The target is a CARD domain-containing protein; the sequence used here may be only one domain of it. CARDs are helical domains that commonly work by binding other CARDs.

Target sequence: MRESFEKQKRLLHDRYGAFSMEDRRRILCYLRKKNILTYRQMERLKHELLRLESKRVQCELDGNEVQAEAVESKILKKKEQFLKVLAQNKK

The binder is a nanobody, a single antibody domain that reaches its target mainly through three loops, CDR1, CDR2 and CDR3. Its residues are numbered sequentially along the chain shown, not by an antibody scheme.

Starting binder sequence: QVQLVESGGGLVRPGGSLRLSCAASGSSIRSYSFGWYRQAPGKQRELVARILSNGNALYADSVKGRFTISRDNAKNAVYLQMNSLKPEDTAVYYCNAPPGFFFFFDYWGQGTQVTVSS

This is the structural model for those sequences.
């Protein structure tokens, strides 16, 4: 696995660490009440992340490391999108 | 930070059973995916089973029907029930928590030895 990819994970981890599980729940609860479109977007991101994680696991079980790495890159993009919405709604 | 500690390994005869446990500390496991990997001497570490946050489980072909991964969120623990053990299952077994919504790094335990031998 490339070192720059691992550096991206560390940077996202640090940004994610600014949001406790309670913070994330509060933000999502607020969005469900006050901005249903953004809430639906966040739910779609969660479903897509689960689908991608399942695909990543299946690629690993199949020994297809090239495709597993490509899927992991998509996962990081979706996590970044999720974090942007959390950050925009932190109060 | 999440810390993972495996237990339940040991020596067992072919056809026997073992139950591995992975205790998590530092955070709730509710939103995580967990996996069990194994590594035999001189071989690459391989994924054995993974349980996703929604409860779906995926297995390597070599263990399907014999191993069952499960989680207990109240006890903050993940389990691997290993039945019909074969000498080929001999390895150090590692618990892994891959990145989820809360954390973006893999977390690994120190491993527990499973030996299947007459």
């Amino acid at each position: 696995m490339r070192e720059s990819f691992e550096k991206q994970k560390r940077l996202l981890h640090d940004r994610y660490g600014a949001f406790s599980m309670e913070d994330r729940r509060r933000i999502l609860c607020y969005l469900r009440k006050k901005n249903i479109l953004t809430y639906r977007q966040m739910e779609r991101l969660k479903h897509e992340l689960l689908r991608l994680e399942s695909k990543r696991v299946q690629c690993e079980l199949d020994g297809n490391e090239v495709q597993a790495e490509a899927v992991e890159s998509k996962i990081l993009k979706k996590k970044e999108q999720f974090l942007k919405v959390l950050a925009q709604n932190k109060k | 930070q999440v810390q993972l500690v495996e237990s339940g390994g040991g020596l067992v005869r072919p056809g026997g059973s073992l139950r591995l446990s992975c205790a998590a500390s530092g955070s709730s496991i509710r939103s995580y995916s967990f996996g069990w990997y194994r590594q035999a001497p001189g071989k690459q570490r391989e994924l054995v089973a993974r349980i996703l946050s929604n409860g779906n489980a995926l297995y390597a072909d070599s263990v399907k029907g014999r191993f069952t991964i499960s989680r207990d969120n109240a006890k903050n623990a993940v389990y691997l029930q290993m039945n019909s053990l074969k000498p080929e299952d001999t390895a150090v077994y590692y618990c892994n928590a891959p990145p989820g919504f809360f954390f973006f790094f893999d977390y690994w335990g120190q491993g527990t030895q499973v030996t299947v031998s007459s």

The site lies mostly on the target's helices and mixes greasy residues with charged ones. In the starting pose, the binder's CDR2 sits over the target's L50, S54 and V57, while framework residues Y37 and L47 meet the target's E60. The phenylalanine-rich CDR3 covers a broad patch that includes the target's K9, L12, H13, Y16, L49 and K79. Structures and binding outcomes alike are computed here, not measured, and may be mistaken.

Each variant below is built on the running best, the strongest predicted design up to that point.

## L to F at position 58

What does a flat aromatic ring do where CDR2 has a branched, greasy side chain? In the starting design, the binder's L58 packs against the target's S54 and V57.

The variant is expected to be a stronger binder, and it becomes the running best. F58 still rests on S54 and V57, so the list of partners doesn't change. A likely reason is that the larger ring covers more greasy surface around V57.

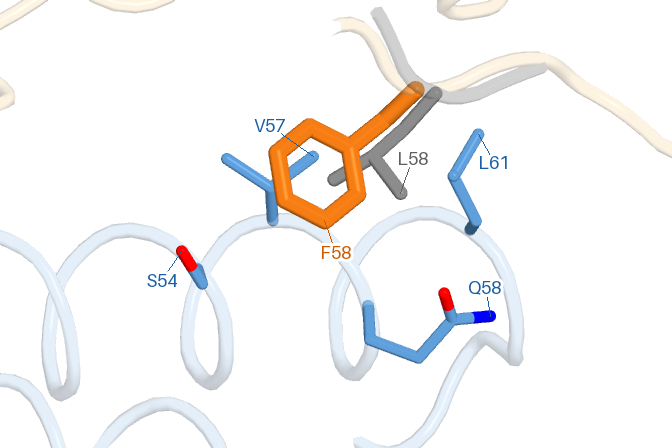
L to F at position 58, with the old side chain in gray, the new one in orange and the target's S54, V57, Q58 and L61 in blue. Only one of the repeated predictions is pictured each time, with dashes for its possible hydrogen bonds; only those that persist from model to model count as bonds in the text.

## L to F at position 52, F to W at position 103

Can two loops take larger aromatics at once? In CDR2, the binder's L52 packs on the target's L50, E53 and S54. In CDR3, F103 only grazes the target's K79.

Predicted affinity decreases, so the running best stays as it is. F52 keeps its partners and adds V57, and W103 forms a backbone H-bond to K79. Against that, the binder's N54 no longer packs on L50. The contacts don't clearly explain the loss, and with two changes made together, neither can be blamed alone.

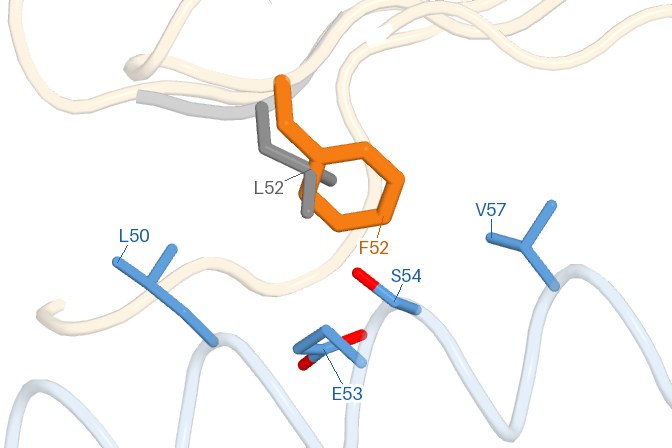
L to F at position 52, made together with F to W at position 103, near the target's L50, E53, S54 and V57.

## P to G at position 99

Does CDR3 need its rigid proline here? The binder's P99 has no lasting contact with the target, so this change mainly tests the loop itself.

Predicted binding is about the same, and the running best is kept. G99 makes no lasting contact either. Glycine is far more flexible than proline, but the prediction shows no clear gain or cost from that.

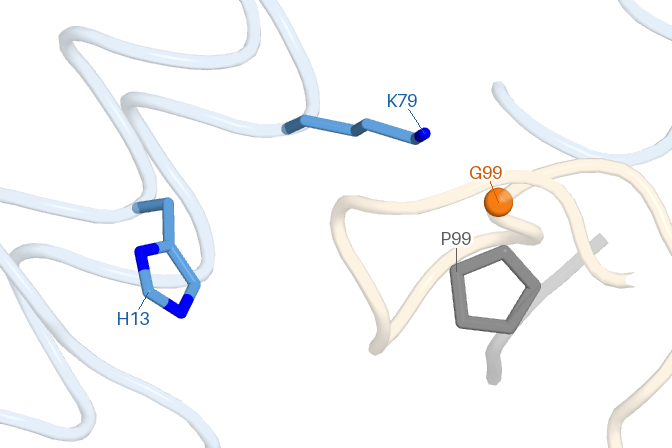
P to G at position 99, with the target's H13 and K79 nearby.

## S to D at position 31

What if CDR1 offers a negative charge? The binder's S31 is small and polar, and it makes only marginal contact with the target's M21.

This variant is a better predicted binder and becomes the new running best. D31 packs on M21 and forms a salt bridge with the target's R24. The likely reason is simple charge pairing: an acid now faces a base where there was only a short, neutral side chain.

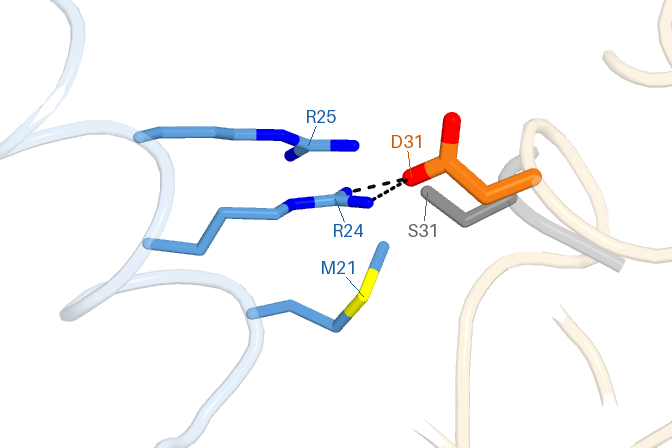
S to D at position 31, beside the target's M21, R24 and R25.

## Y to G at position 59

How much does the large side chain at the end of CDR2 matter? The binder's Y59 lies at the edge of the interface, with only a faint contact to the target's L61.

The model expects about equal binding, so the running best doesn't change. G59 is just as marginal to L61, though the binder's Y37 no longer packs on E60. Y59 probably contributes little directly, as its contact was slight to begin with.

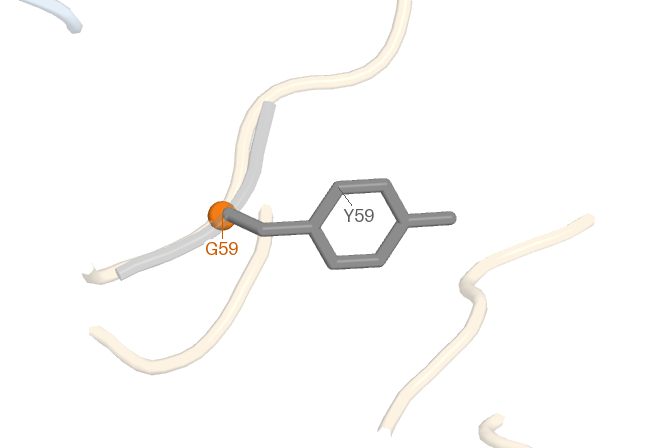
Y to G at position 59, where no target residue is close enough to be drawn.

## S to R at position 33

Would a long, positive side chain improve on a small one that already touches an acid? In CDR1, the binder's S33 makes an H-bond to the target's E53.

The variant is predicted to bind far more weakly, and the running best stands. R33 does gain a salt bridge with E53, but it also sits near the target's K79, a like charge. Elsewhere, Y37 no longer packs on E60, L52 no longer packs on E53, and F103 loses its backbone H-bond to K79. Arginine's bulk may be displacing these neighbors, at a cost that one salt bridge doesn't repay.

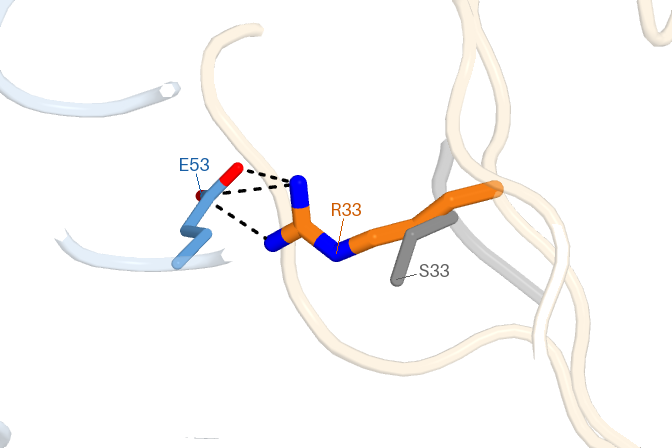
S to R at position 33, next to the target's E53.

## F to S at position 105

Is every phenylalanine in CDR3 needed? The binder's F105, near the end of the run, packs on the target's R10 and H13.

Predicted affinity barely moves, and the running best is retained. S105 has no lasting contact with the target, so the packing on R10 and H13 is gone. The binder's R50 also comes near the target's R56, a like charge. The ring at 105 seems to add little to the predicted binding, despite its visible contacts.

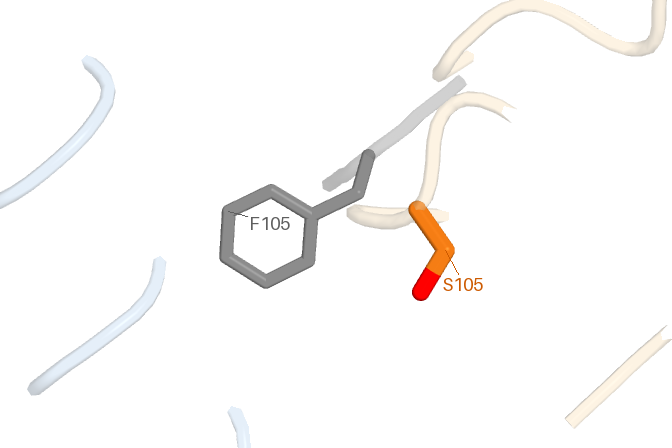
F to S at position 105, with the old binder laid onto the new pose and no target residue close enough to be drawn.

## F to G at position 105

And if the side chain at 105 is removed altogether? The starting point is the same: F105 of the binder against R10 and H13 of the target.

Again the variant comes out roughly level in predicted binding, and it isn't carried forward. G105 makes no lasting contact. Since serine and glycine give the same result, the ring looks dispensable in this model.

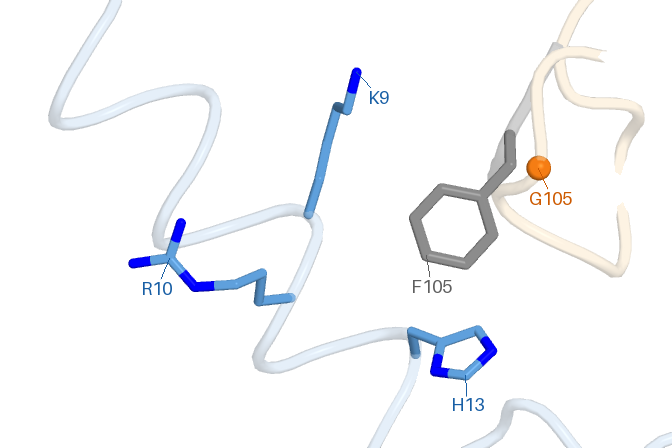
F to G at position 105, near the target's K9, R10 and H13.

## P to R at position 98

Can the start of CDR3 reach the target's acidic residues? The binder's P98 just brushes the target's E53.

The change is predicted to boost binding, and this variant becomes the running best. R98 forms salt bridges with the target's E53 and E72 and packs on E53 and R56. It also lies near K9 and R56, both positive like itself, and R50 now sits close to R56 too. The two salt bridges probably outweigh the like charges nearby.

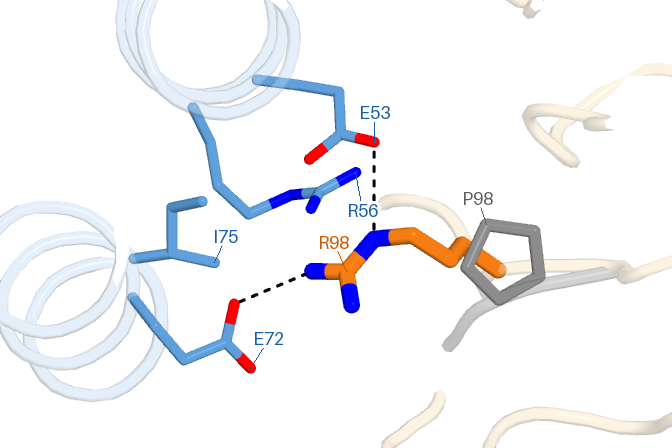
P to R at position 98, among the target's E53, R56, E72 and I75.

## F to Y at position 104

What does one added hydroxyl do in the middle of the greasy patch? The binder's F104 packs on the target's K9, L12, H13, K79 and L83.

Predicted binding is about equal, so the running best remains. Y104 keeps most of that packing but leaves K79. It gains H-bonds to R24 and to the backbone of Y16, while the binder's D106 picks up a salt bridge with K9. Any benefit from the new polar contacts may be offset by the cost of burying a polar group.

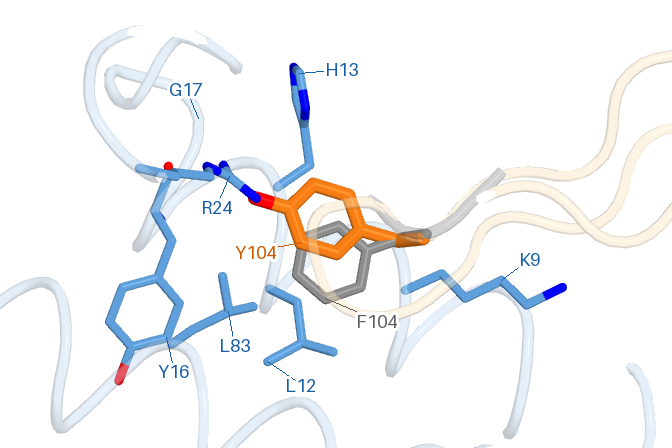
F to Y at position 104, surrounded by the target's K9, L12, H13, Y16, G17, R24 and L83.

## R to K at position 30

Does it matter which positive side chain CDR1 carries here? The binder's R30 has no lasting contact with the target.

The two designs are predicted to bind about equally well, and the running best is kept. K30 makes no lasting contact either. That fits a change that preserves the charge at a position away from the interface.

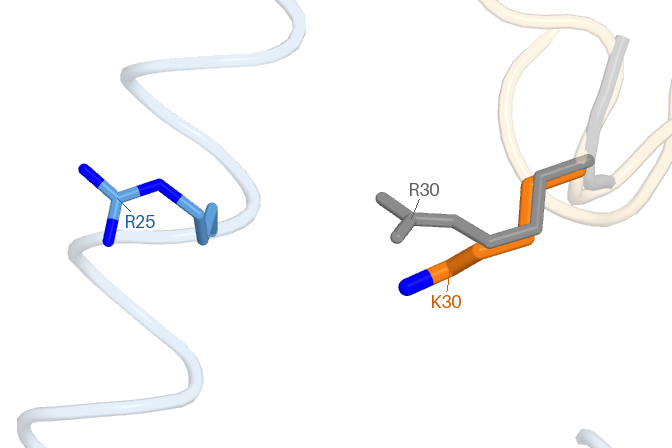
R to K at position 30, with the target's R25 nearby.

## P to G at position 99, on the newer background

Does this change behave differently now that positions 31 and 98 have changed? In the current pose, the binder's P99 makes a backbone H-bond to the target's K79.

It is once more neither a better nor a poorer predicted binder, so the running best stays. G99 keeps the backbone H-bond to K79. The contact comes from the backbone, which may be why losing the proline side chain matters so little.

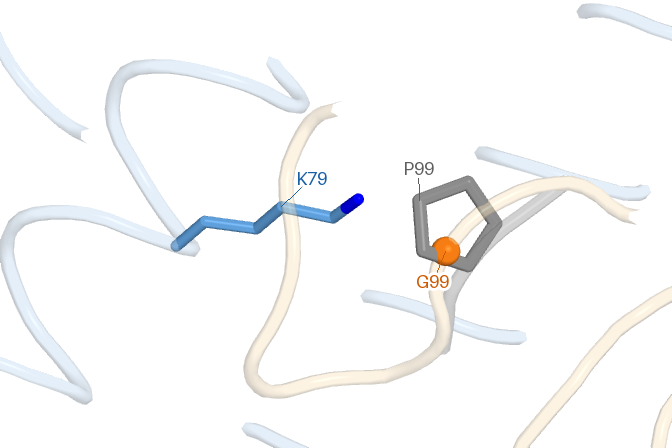
P to G at position 99, beside the target's K79.

## P to G at position 99, F to V at position 101

Can CDR3 lose a proline and a large ring together? The binder's P99 has its backbone H-bond to the target's K79, and F101 packs on the target's K46, L49, L50 and F82.

By prediction, the pair of changes leaves affinity about where it was, and the running best is not replaced. G99 keeps the H-bond. V101 still packs on L49 and F82 but gives up K46 and L50, and F104 no longer packs on K9 or K79. The smaller side chain is still greasy, which may be enough to hold the core of this contact.

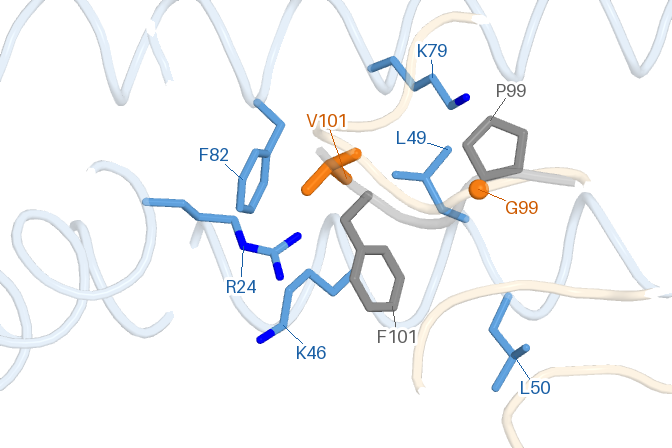
P to G at position 99 with F to V at position 101, near the target's R24, K46, L49, L50, K79 and F82.

## R to I at position 30, S to L at position 53

What happens when two polar residues at the rim turn greasy? In CDR1, the binder's R30 has no lasting contact. In CDR2, S53 only skims the target's L50.

This variant is superior by the computed score and becomes the running best. Yet I30 still has no lasting contact, and L53 meets L50 as lightly as S53 did. The shifts are elsewhere: F104 now packs on Y16 and G17 instead of K9 and K79, S33 loses its H-bond to E53, and D106 comes near E6, a like charge. These contacts don't account for the gain, and the two changes can't be told apart.

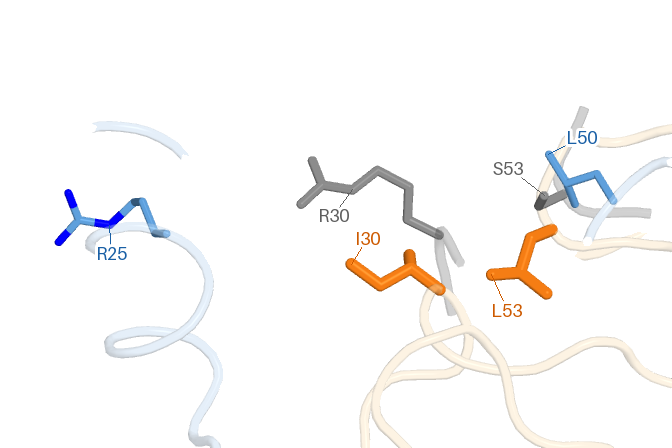
R to I at position 30 with S to L at position 53, near the target's R25 and L50.

## N to D at position 54

Is a negative charge useful at the tip of CDR2? The binder's N54 has only a slight contact with the target's L50.

No clear difference in affinity is predicted, and the running best holds its place. D54 now packs on L50. Charge has little to offer a greasy leucine, which may be why the added contact brings no visible benefit.

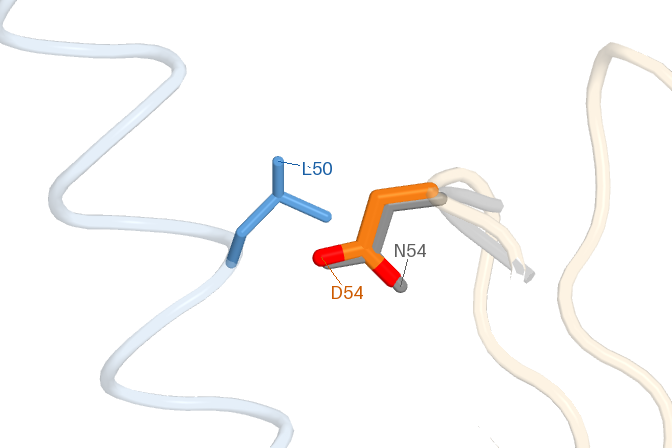
N to D at position 54, next to the target's L50.

## L to R at position 52

R98 pairs well with acids in this model, so could an arginine in CDR2 do the same? The binder's L52 packs on the target's E53 and S54.

The change is predicted to diminish binding by a large margin, and the running best is unchanged. R52 makes an H-bond to S54 but gains no salt bridge and loses the packing on E53. F58 also stops packing on S54, even though R98 adds a salt bridge with E60. The likely cost is a greasy side chain traded for a charged one that finds no acidic partner.

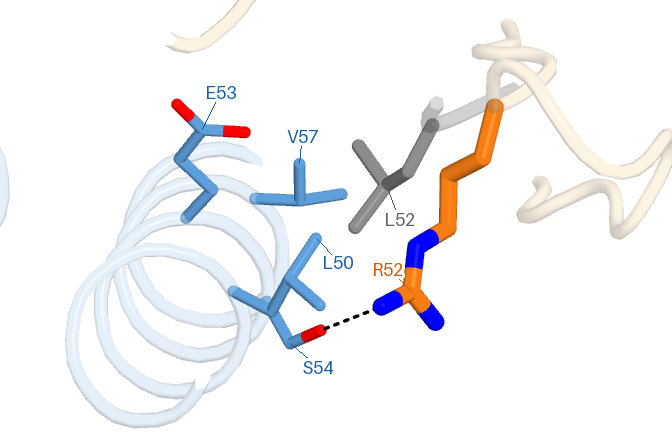
L to R at position 52, near the target's L50, E53, S54 and V57.

## F to V at position 101

How does the smaller side chain do without the glycine at 99? The binder's F101 packs on the target's K46, L49, L50 and F82.

The prediction again puts the variant level with the running best, which is kept. V101 packs on L49, K79 and F82, and N54 picks up packing on L50. This agrees with the earlier paired variant: a smaller greasy side chain seems sufficient here.

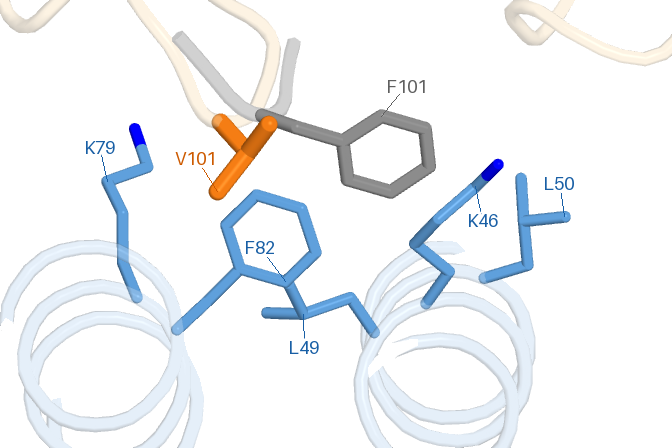
F to V at position 101, among the target's K46, L49, L50, K79 and F82.

## F to Y at position 58, F to L at position 101

Can both loops give up a phenylalanine? The binder's F58 packs on the target's S54 and V57, and F101 packs on K46, L49, L50 and F82.

The variant is a poorer predicted binder, so the running best stands. Y58 makes an H-bond to S54 and still packs on V57, while L101 keeps only K46 and F82. Y37 no longer packs on E60, though R98 gains a salt bridge with E60. The lost packing may contribute, but the two changes weren't tested separately.

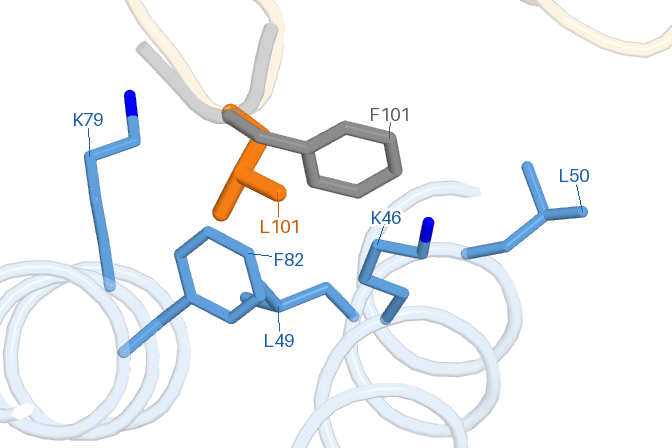
F to L at position 101, made together with F to Y at position 58, near the target's K46, L49, L50, K79 and F82.

## The overall best

The best design is the variant with I30 and L53, which also carries D31, F58 and R98 from earlier steps. It is predicted to bind far better than the starting design.

Final binder sequence: QVQLVESGGGLVRPGGSLRLSCAASGSSIIDYSFGWYRQAPGKQRELVARILLNGNAFYADSVKGRFTISRDNAKNAVYLQMNSLKPEDTAVYYCNARPGFFFFFDYWGQGTQVTVSS

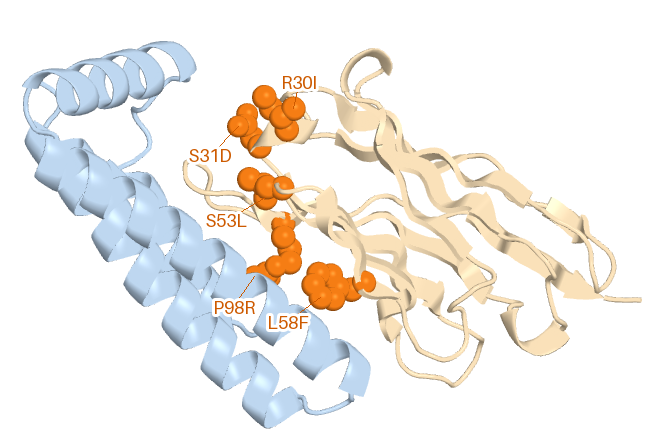
The whole final complex, with the target in pale blue, the binder in pale orange and the side chains that differ from the start as orange spheres.

## What this target wants from a binder

The predictions favor a binder that matches charges at the rim and stays greasy in the middle. An acid at position 31 suits the target's R24, and an arginine at 98 suits E53 and E72. Positive charge isn't welcome everywhere, though: arginine at 33 or 52 is predicted to be very costly. Position 33 does better with its small serine, and 52 with its leucine.

At 58, phenylalanine is favored over leucine against S54 and V57. Tyrosine there is unresolved, because it was tried only alongside a change at 101. In CDR3, F101, F102 and F104 cover much of the greasy surface. Valine is tolerated at 101 and tyrosine at 104, while F102 was never varied. The ring at 105 appears dispensable, despite its contacts.

Positions 54, 59 and 99 tolerate the changes tried, which leaves some freedom there. Greasy residues at 30 and 53 help as a pair, for reasons the contacts don't show. The broader lesson is to avoid counting contacts as gains in themselves: a new salt bridge came with a large predicted loss at 33, and lost packing at 105 cost almost nothing.